Side chains at the interface of a minibinder and a bacterial cupin

The surface that the binder covers on this bacterial cupin is built from strands and adjoining loops, with prolines and aromatic rings lying among charged side chains. The binder has 66 residues and meets it mainly through two helices. All the complexes here are modelled, and the binding outcomes are predicted from them, not measured.

Target: MRAEDLIERLGLQPHPEGGWYRETWRAPSADGGRGAGTAIYYLLARGQRSHWHRVDASEIWLHHAGAALRLLTARDGVMRTRRLGTDWAAGELPQAVVAPGEWQAAEVDGDWVLVSCVVAPAFSFDGFEMAPPGWTPDGV

Starting binder: NRRRRQARADAEQMMRAIRYMIKHPDDASTRELYGIVKKLQDIWGEAYAPEVRELYEELREKMERQ

Predicted structure:
Amino acid sequence: MRAEDLIERLGLQPHPEGGWYRETWRAPSADGGRGAGTAIYYLLARGQRSHWHRVDASEIWLHHAGAALRLLTARDGVMRTRRLGTDWAAGELPQAVVAPGEWQAAEVDGDWVLVSCVVAPAFSFDGFEMAPPGWTPDGV
Amino acid sequence: NRRRRQARADAEQMMRAIRYMIKHPDDASTRELYGIVKKLQDIWGEAYAPEVRELYEELREKMERQ
Repeated sequence: MRAEDLIERLGLQPHPEGGWYRETWRAPSADGGRGAGTAIYYLLARGQRSHWHRVDASEIWLHHAGAALRLLTARDGVMRTRRLGTDWAAGELPQAVVAPGEWQAAEVDGDWVLVSCVVAPAFSFDGFEMAPPGWTPDGV
Repeated sequence: NRRRRQARADAEQMMRAIRYMIKHPDDASTRELYGIVKKLQDIWGEAYAPEVRELYEELREKMERQ
């Protein structure tokens, strides 16, 4: 299975942060505000990155298939790296939560990785911020 | 400079994705796309001004077809 096959089969489109996605669920809004949450499929292929970005809500990354995903987060100048995958013996875990306002980025350790990302409350581009190109949390 | 080459490559990838969203908008309204491009303009500065201008033109053309 190649990344291109999954992109076509799942109807994925490019994301401004990098990688490929499709929104599969959006909770209805009770009063015109943000709903309880959203879910997307998200795919990274070799050489692609989820560039440094942050959202104004909690984000849950859930590994489904492919290589391990390296999730990087930063808060208050402290960086953290987690490997998302299903190789429990290697210390991989299939789930991680990123706090609201926490900087995050992702890379793949192989040909491709497929995850879901759940954002709660519902994702909005108004609450989405991409760091400038080439930016890192500590400037190095 | 390696950092500048990487930054420009990142920007080009992000712009290709936004152009795709302009052509095939499923999850972002025209208003939201304008908001994204405005943030790019404000954050990315003059180094990417021609590219941002092209995105605005593409958004304007999309609005006229709607």

Initially, the binder's first helix lies against target Pro14, Pro16, His51 and Pro133, and its second against Phe125 and Pro132. Each mutant carries substitutions in the binder and is compared with the reference, the best design so far, from which it is made.

In this model, Asp10→Gln + Ala17→Tyr + Asp27→Val appears to leave the binder worse at binding the target. The first helix gives up a salt bridge to target Arg49, the following loop gives up a hydrogen bond to target Tyr21, and the new tyrosine may crowd target Pro14, His15 and Pro16. No reliable pose emerges to distinguish these explanations.

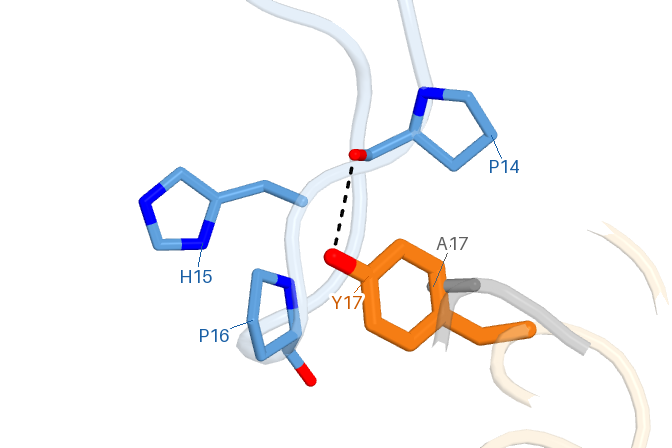
Ala17→Tyr beside target Pro14, His15 and Pro16, with the old side chain gray, the new one orange and target residues blue. Dashes in these pictures mark polar contacts in a single prediction; the text goes by what most predictions agree on, which may be fewer bonds.

Ala7→Phe + Ile18→Lys, compared with the reference, is predicted to reduce affinity. These first-helix positions originally rest on target Pro133 and Pro16, respectively. Bulk or charge may fit poorly against those nonpolar rings, though the mutant cannot be placed with confidence.

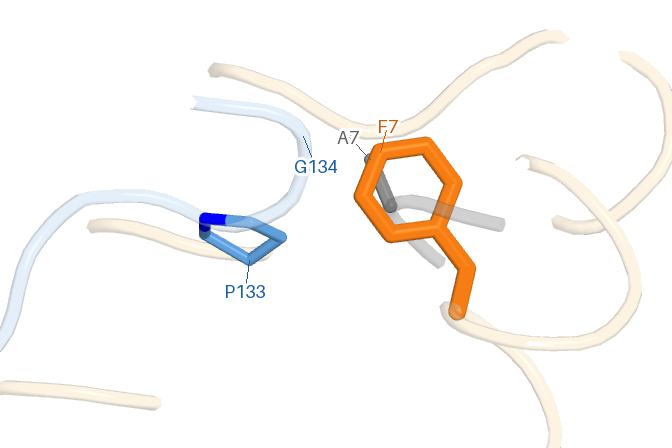
Ala7→Phe beside target Pro133 and Gly134.

Arg3→His + Arg31→Ser is likely detrimental to binding. Binder Arg3 only grazes target Gly139, whereas Arg31, on the second helix, forms a salt bridge with target Asp126. Losing that pair is a plausible cause, but the new pose is uncertain.

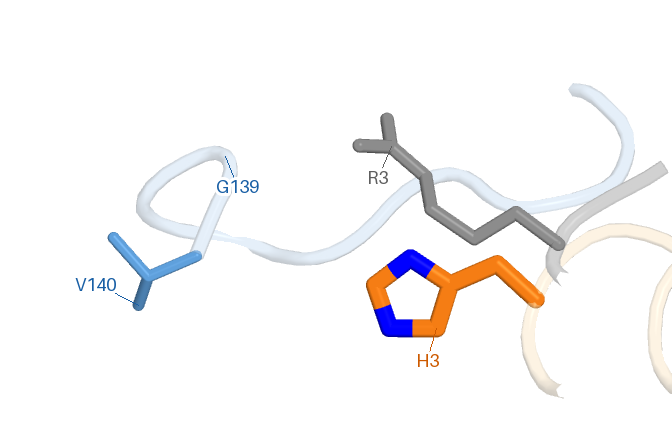
Arg3→His near target Gly139 and Val140.

The Met14→Phe + Arg16→Met + Glu32→Asp mutant's affinity probably rises far above that of the reference. On the first helix, Phe14 keeps the methionine's contact with target Met130 and trades His51 for Pro16. Binder Met16 settles on target Pro14, where the arginine had no stable partner. Both put nonpolar side chains against proline, which may outweigh bringing the second helix's Asp32 near the like charge of target Glu23. The whole binder also shifts, its Gln13 reaching target Gln48 and Arg49 while its Met21 leaves target Pro16 and Phe125. No substitution can be credited alone, and all three pass into the new reference.

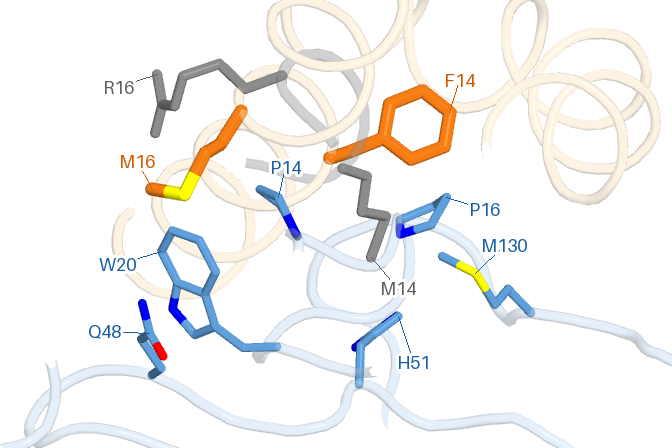
Met14→Phe and Arg16→Met among target Pro14, Pro16, His51 and Met130.

In the model, Ala7→Phe + Met16→Val appears to weaken binding. Binder Phe7 retains target Pro133 and adds Gly134, while binder Val16 still rests on target Pro14. The contacts do not explain the decline.

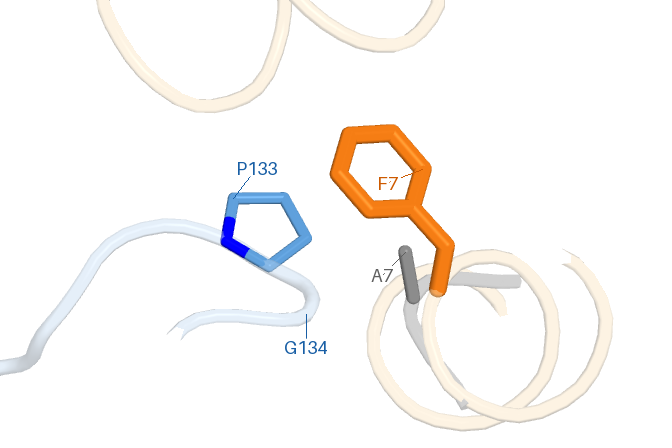
Ala7→Phe with target Pro133 and Gly134.

Asp10→Gln + Trp44→Leu is predicted to reduce affinity sharply. Neutral Gln10 finds the backbone of target Ala131 but loses the aspartate's salt bridge to Arg49 and hydrogen bonds to His51 and the Gly134 backbone. On the second helix, Trp44 spans target His51, Met130 and Pro133, whereas leucine reaches only Pro133. Either loss could matter.

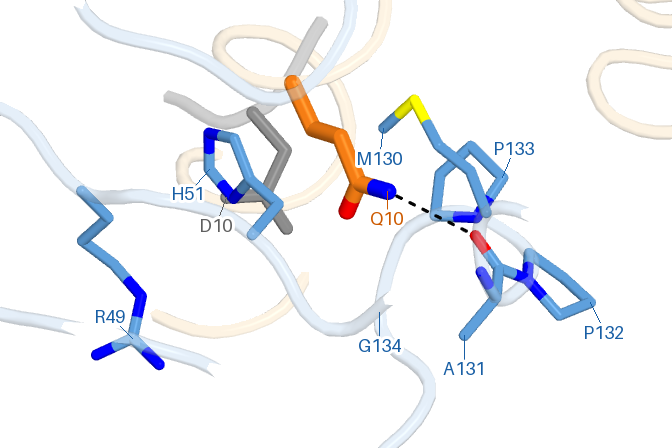
Asp10→Gln among target Arg49, His51, Ala131 and Gly134.

Arg3→Leu + Ala17→Glu + Ser29→Gly is likely very detrimental to binding, and yields no dependable pose. Binder Arg3 and Ser29 only brush the target, but Ala17 fits against target Pro14, His15 and Pro16, where a carboxylate could be costly to bury. Glycine may also loosen the second helix.

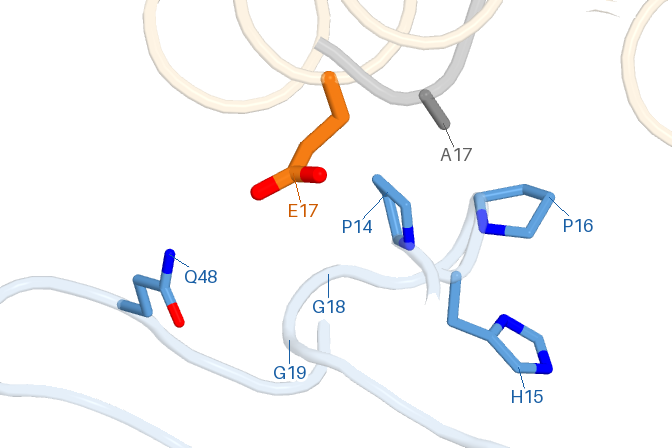
Ala17→Glu near target Pro14, His15 and Pro16.

With Phe14→Tyr + Ala17→Val, affinity probably sinks far below that of the reference. Tyrosine adds only a hydroxyl, yet the ring loses its hold on target Pro16 and Met130. Valine keeps alanine's partners, but binder Gln13 lets go of target Gln48 and Arg49. The hydroxyl may be unwelcome on that nonpolar patch, or the branched valine may nudge the helix away.

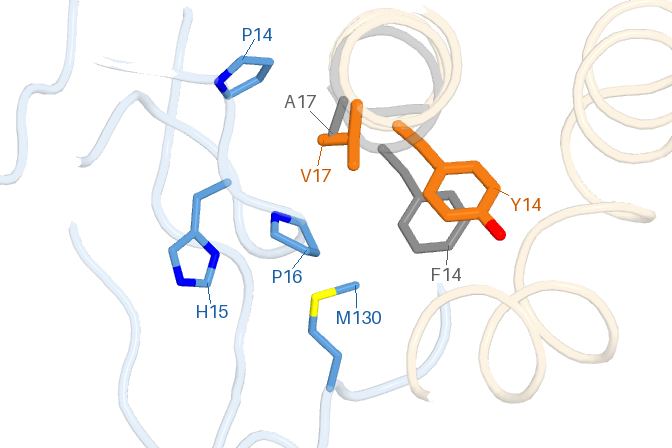
Phe14→Tyr and Ala17→Val with target Pro14, His15, Pro16 and Met130.

As modelled, Gln13→Thr + Trp44→Asp leaves the binder much worse at binding. The binder's Gln13 lies against target Gly18 and Gln48 and hydrogen-bonds to the Arg49 backbone, a reach threonine seems too short to make. Aspartate replaces the tryptophan's broad coverage with a contact to target Pro132, and the binder shifts position.

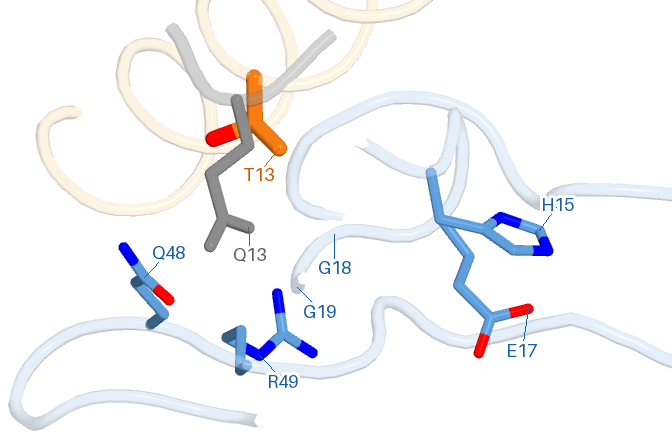
Binder Gln13→Thr near target His15, Gly18, Gln48 and Arg49.

Phe14→Gly + Gly35→Ser is predicted to lower affinity greatly. Without its ring, binder position 14 loses target Met130 and scarcely meets Pro16, while position 35, on the second helix, skims target Phe125 as before. Lost packing and a more flexible first helix are reasonable suspects.

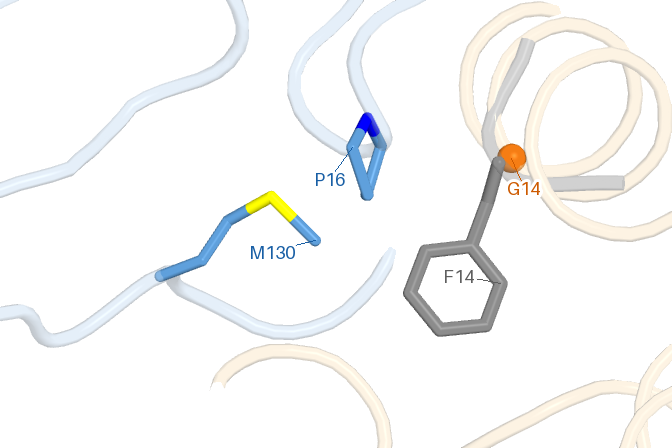
Phe14→Gly beside target Pro16 and Met130.

Relative to the reference, Asp10→Asn + Ala17→Leu + Ser29→Ala is likely to harm binding severely. Asparagine keeps the hydrogen bond to target His51 but cannot form the Arg49 salt bridge. Binder Leu17 loses target His15, and binder Phe14 and Met16 lose their packing, as though the leucine props the helix away. Binder Ala29 gains a contact with target Gln13, apparently too little to compensate.

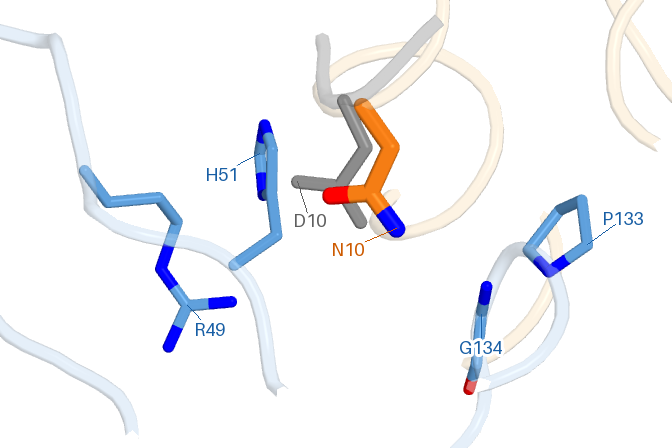
Asp10→Asn among target Arg49, His51, Pro133 and Gly134.

The affinity of Leu33→Tyr + Gly35→Tyr + Ile43→Thr, all on the second helix, probably falls below that of the reference. Tyr33 adds a hydrogen bond to target His15 and contact with Phe123, and binder Tyr35 lies on target Phe125. However, threonine loses the isoleucine's contact with target Pro132, and binder Ala17 parts from target His15. These losses may outweigh the added aromatic contacts.

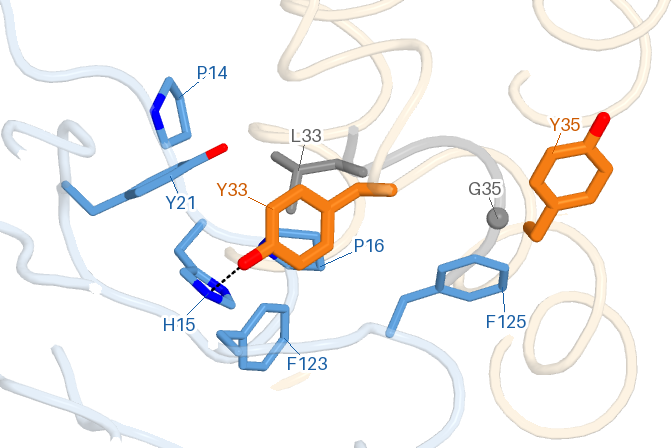
Leu33→Tyr and Gly35→Tyr near target His15, Tyr21, Phe123 and Phe125.

In this model, Met16→Tyr + Trp44→Lys appears to make binding far weaker. The substitutions replace the side chains covering target Pro14 and the patch of His51, Met130 and Pro133. A charged, flexible lysine seems a poor stand-in for a flat indole, although there is no trustworthy pose to check.

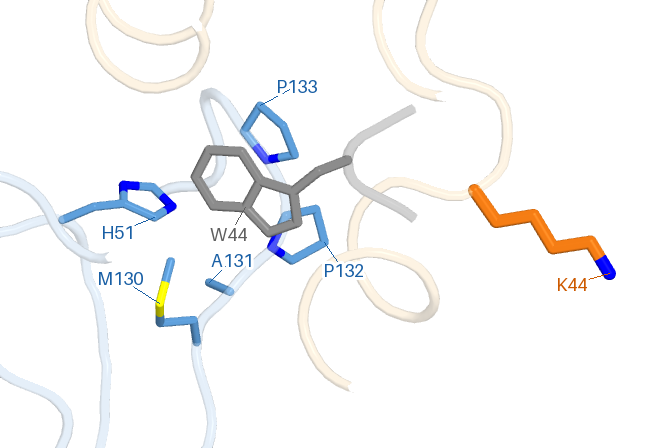
Trp44→Lys, with the mutant laid onto the reference pose, near target His51, Met130 and Pro133.

Asp10→Gly + Gln13→His + Ile36→Val is predicted to reduce affinity. Glycine forfeits the aspartate's polar network, and valine, on the second helix, keeps target Phe125 and Phe128 but loses Phe123. Histidine trades target Gln48 and Arg49 for Pro14, Trp20 and a hydrogen bond to the Gly19 backbone, which may offset some of the cost.

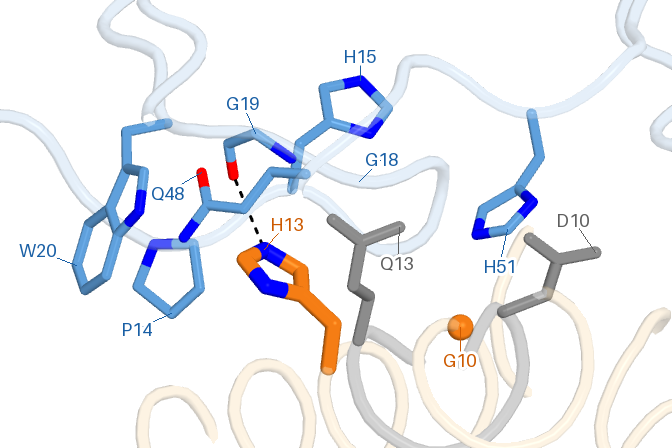
Binder Gln13→His and Asp10→Gly among target Gly19, Trp20, Gln48 and His51.

Arg3→Ala + Leu33→Val is likely unfavorable for binding. The arginine has only glancing contacts to lose. Valine keeps target Pro16 and gains Phe125 but gives up His15 and Tyr21, suggesting that leucine's extra length is useful here.

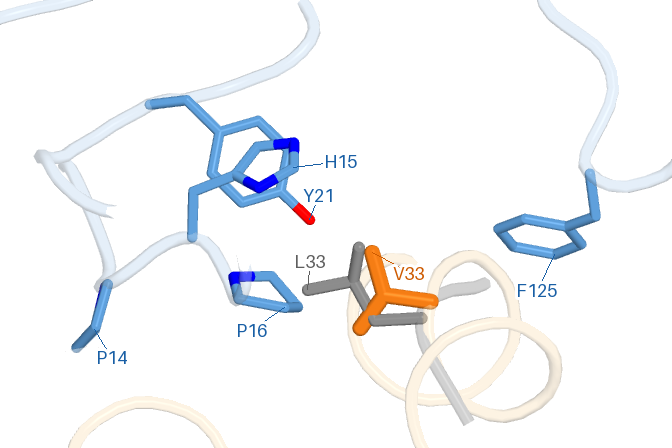
Leu33→Val beside target His15, Pro16, Tyr21 and Phe125.

With Leu40→Phe + Ala47→Asp, affinity probably rises above that of the reference. On the second helix, Leu40 meets only target Met130, whereas phenylalanine extends along the strand over Phe128, Glu129 and Met130. In the binder's following loop, Asp47 loses alanine's contact with target Pro133, while binder Ile43 moves onto that proline from Pro132. The ring's wider coverage is the likelier explanation, though it is not tested alone. Both substitutions are kept.

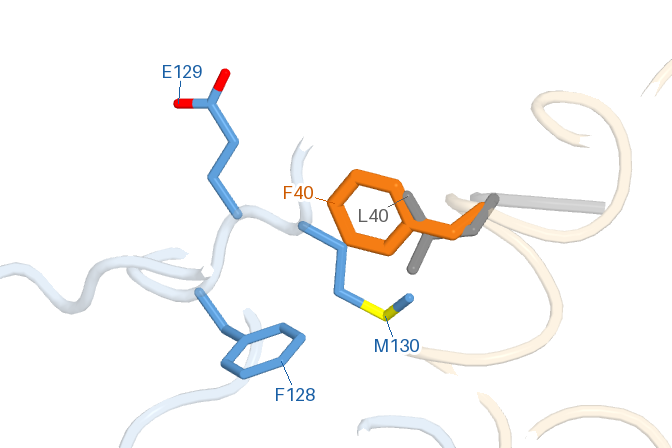
Leu40→Phe beside target Phe128, Glu129 and Met130.

The best design overall carries Met14→Phe + Arg16→Met + Glu32→Asp + Leu40→Phe + Ala47→Asp. Its interface is confidently modelled, and it is predicted to bind far better than the starting design.

Final binder: NRRRRQARADAEQFMMAIRYMIKHPDDASTRDLYGIVKKFQDIWGEDYAPEVRELYEELREKMERQ

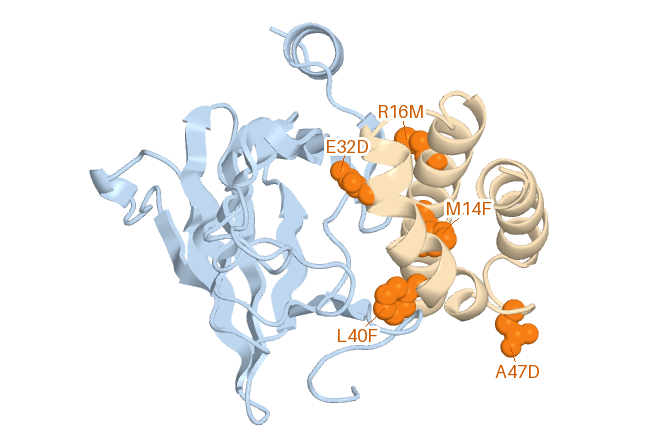
The final complex, with the target pale blue, the binder pale orange and side chains that differ from the start as orange spheres.

The predictions favor a binder that covers this target's prolines, aromatic rings and Met130 with well-fitted nonpolar side chains, though the grouped substitutions make each preference an inference. On the first helix, that means phenylalanine at 14 against target Pro16 and Met130, methionine at 16 against target Pro14, and a small alanine at 17. On the second, it means leucine at 33 by target His15 and Tyr21, isoleucine at 36 among the target's phenylalanines, isoleucine at 43 by target Pro133, and broad rings at 40 and 44 around target Met130. The favored polar anchors are binder Asp10, paired with target Arg49 and His51, and binder Gln13, long enough to reach the target backbone. The predictions argue against neutralizing position 10, enlarging position 17, removing or hydroxylating the ring at 14, and replacing Trp44 with a smaller or charged side chain.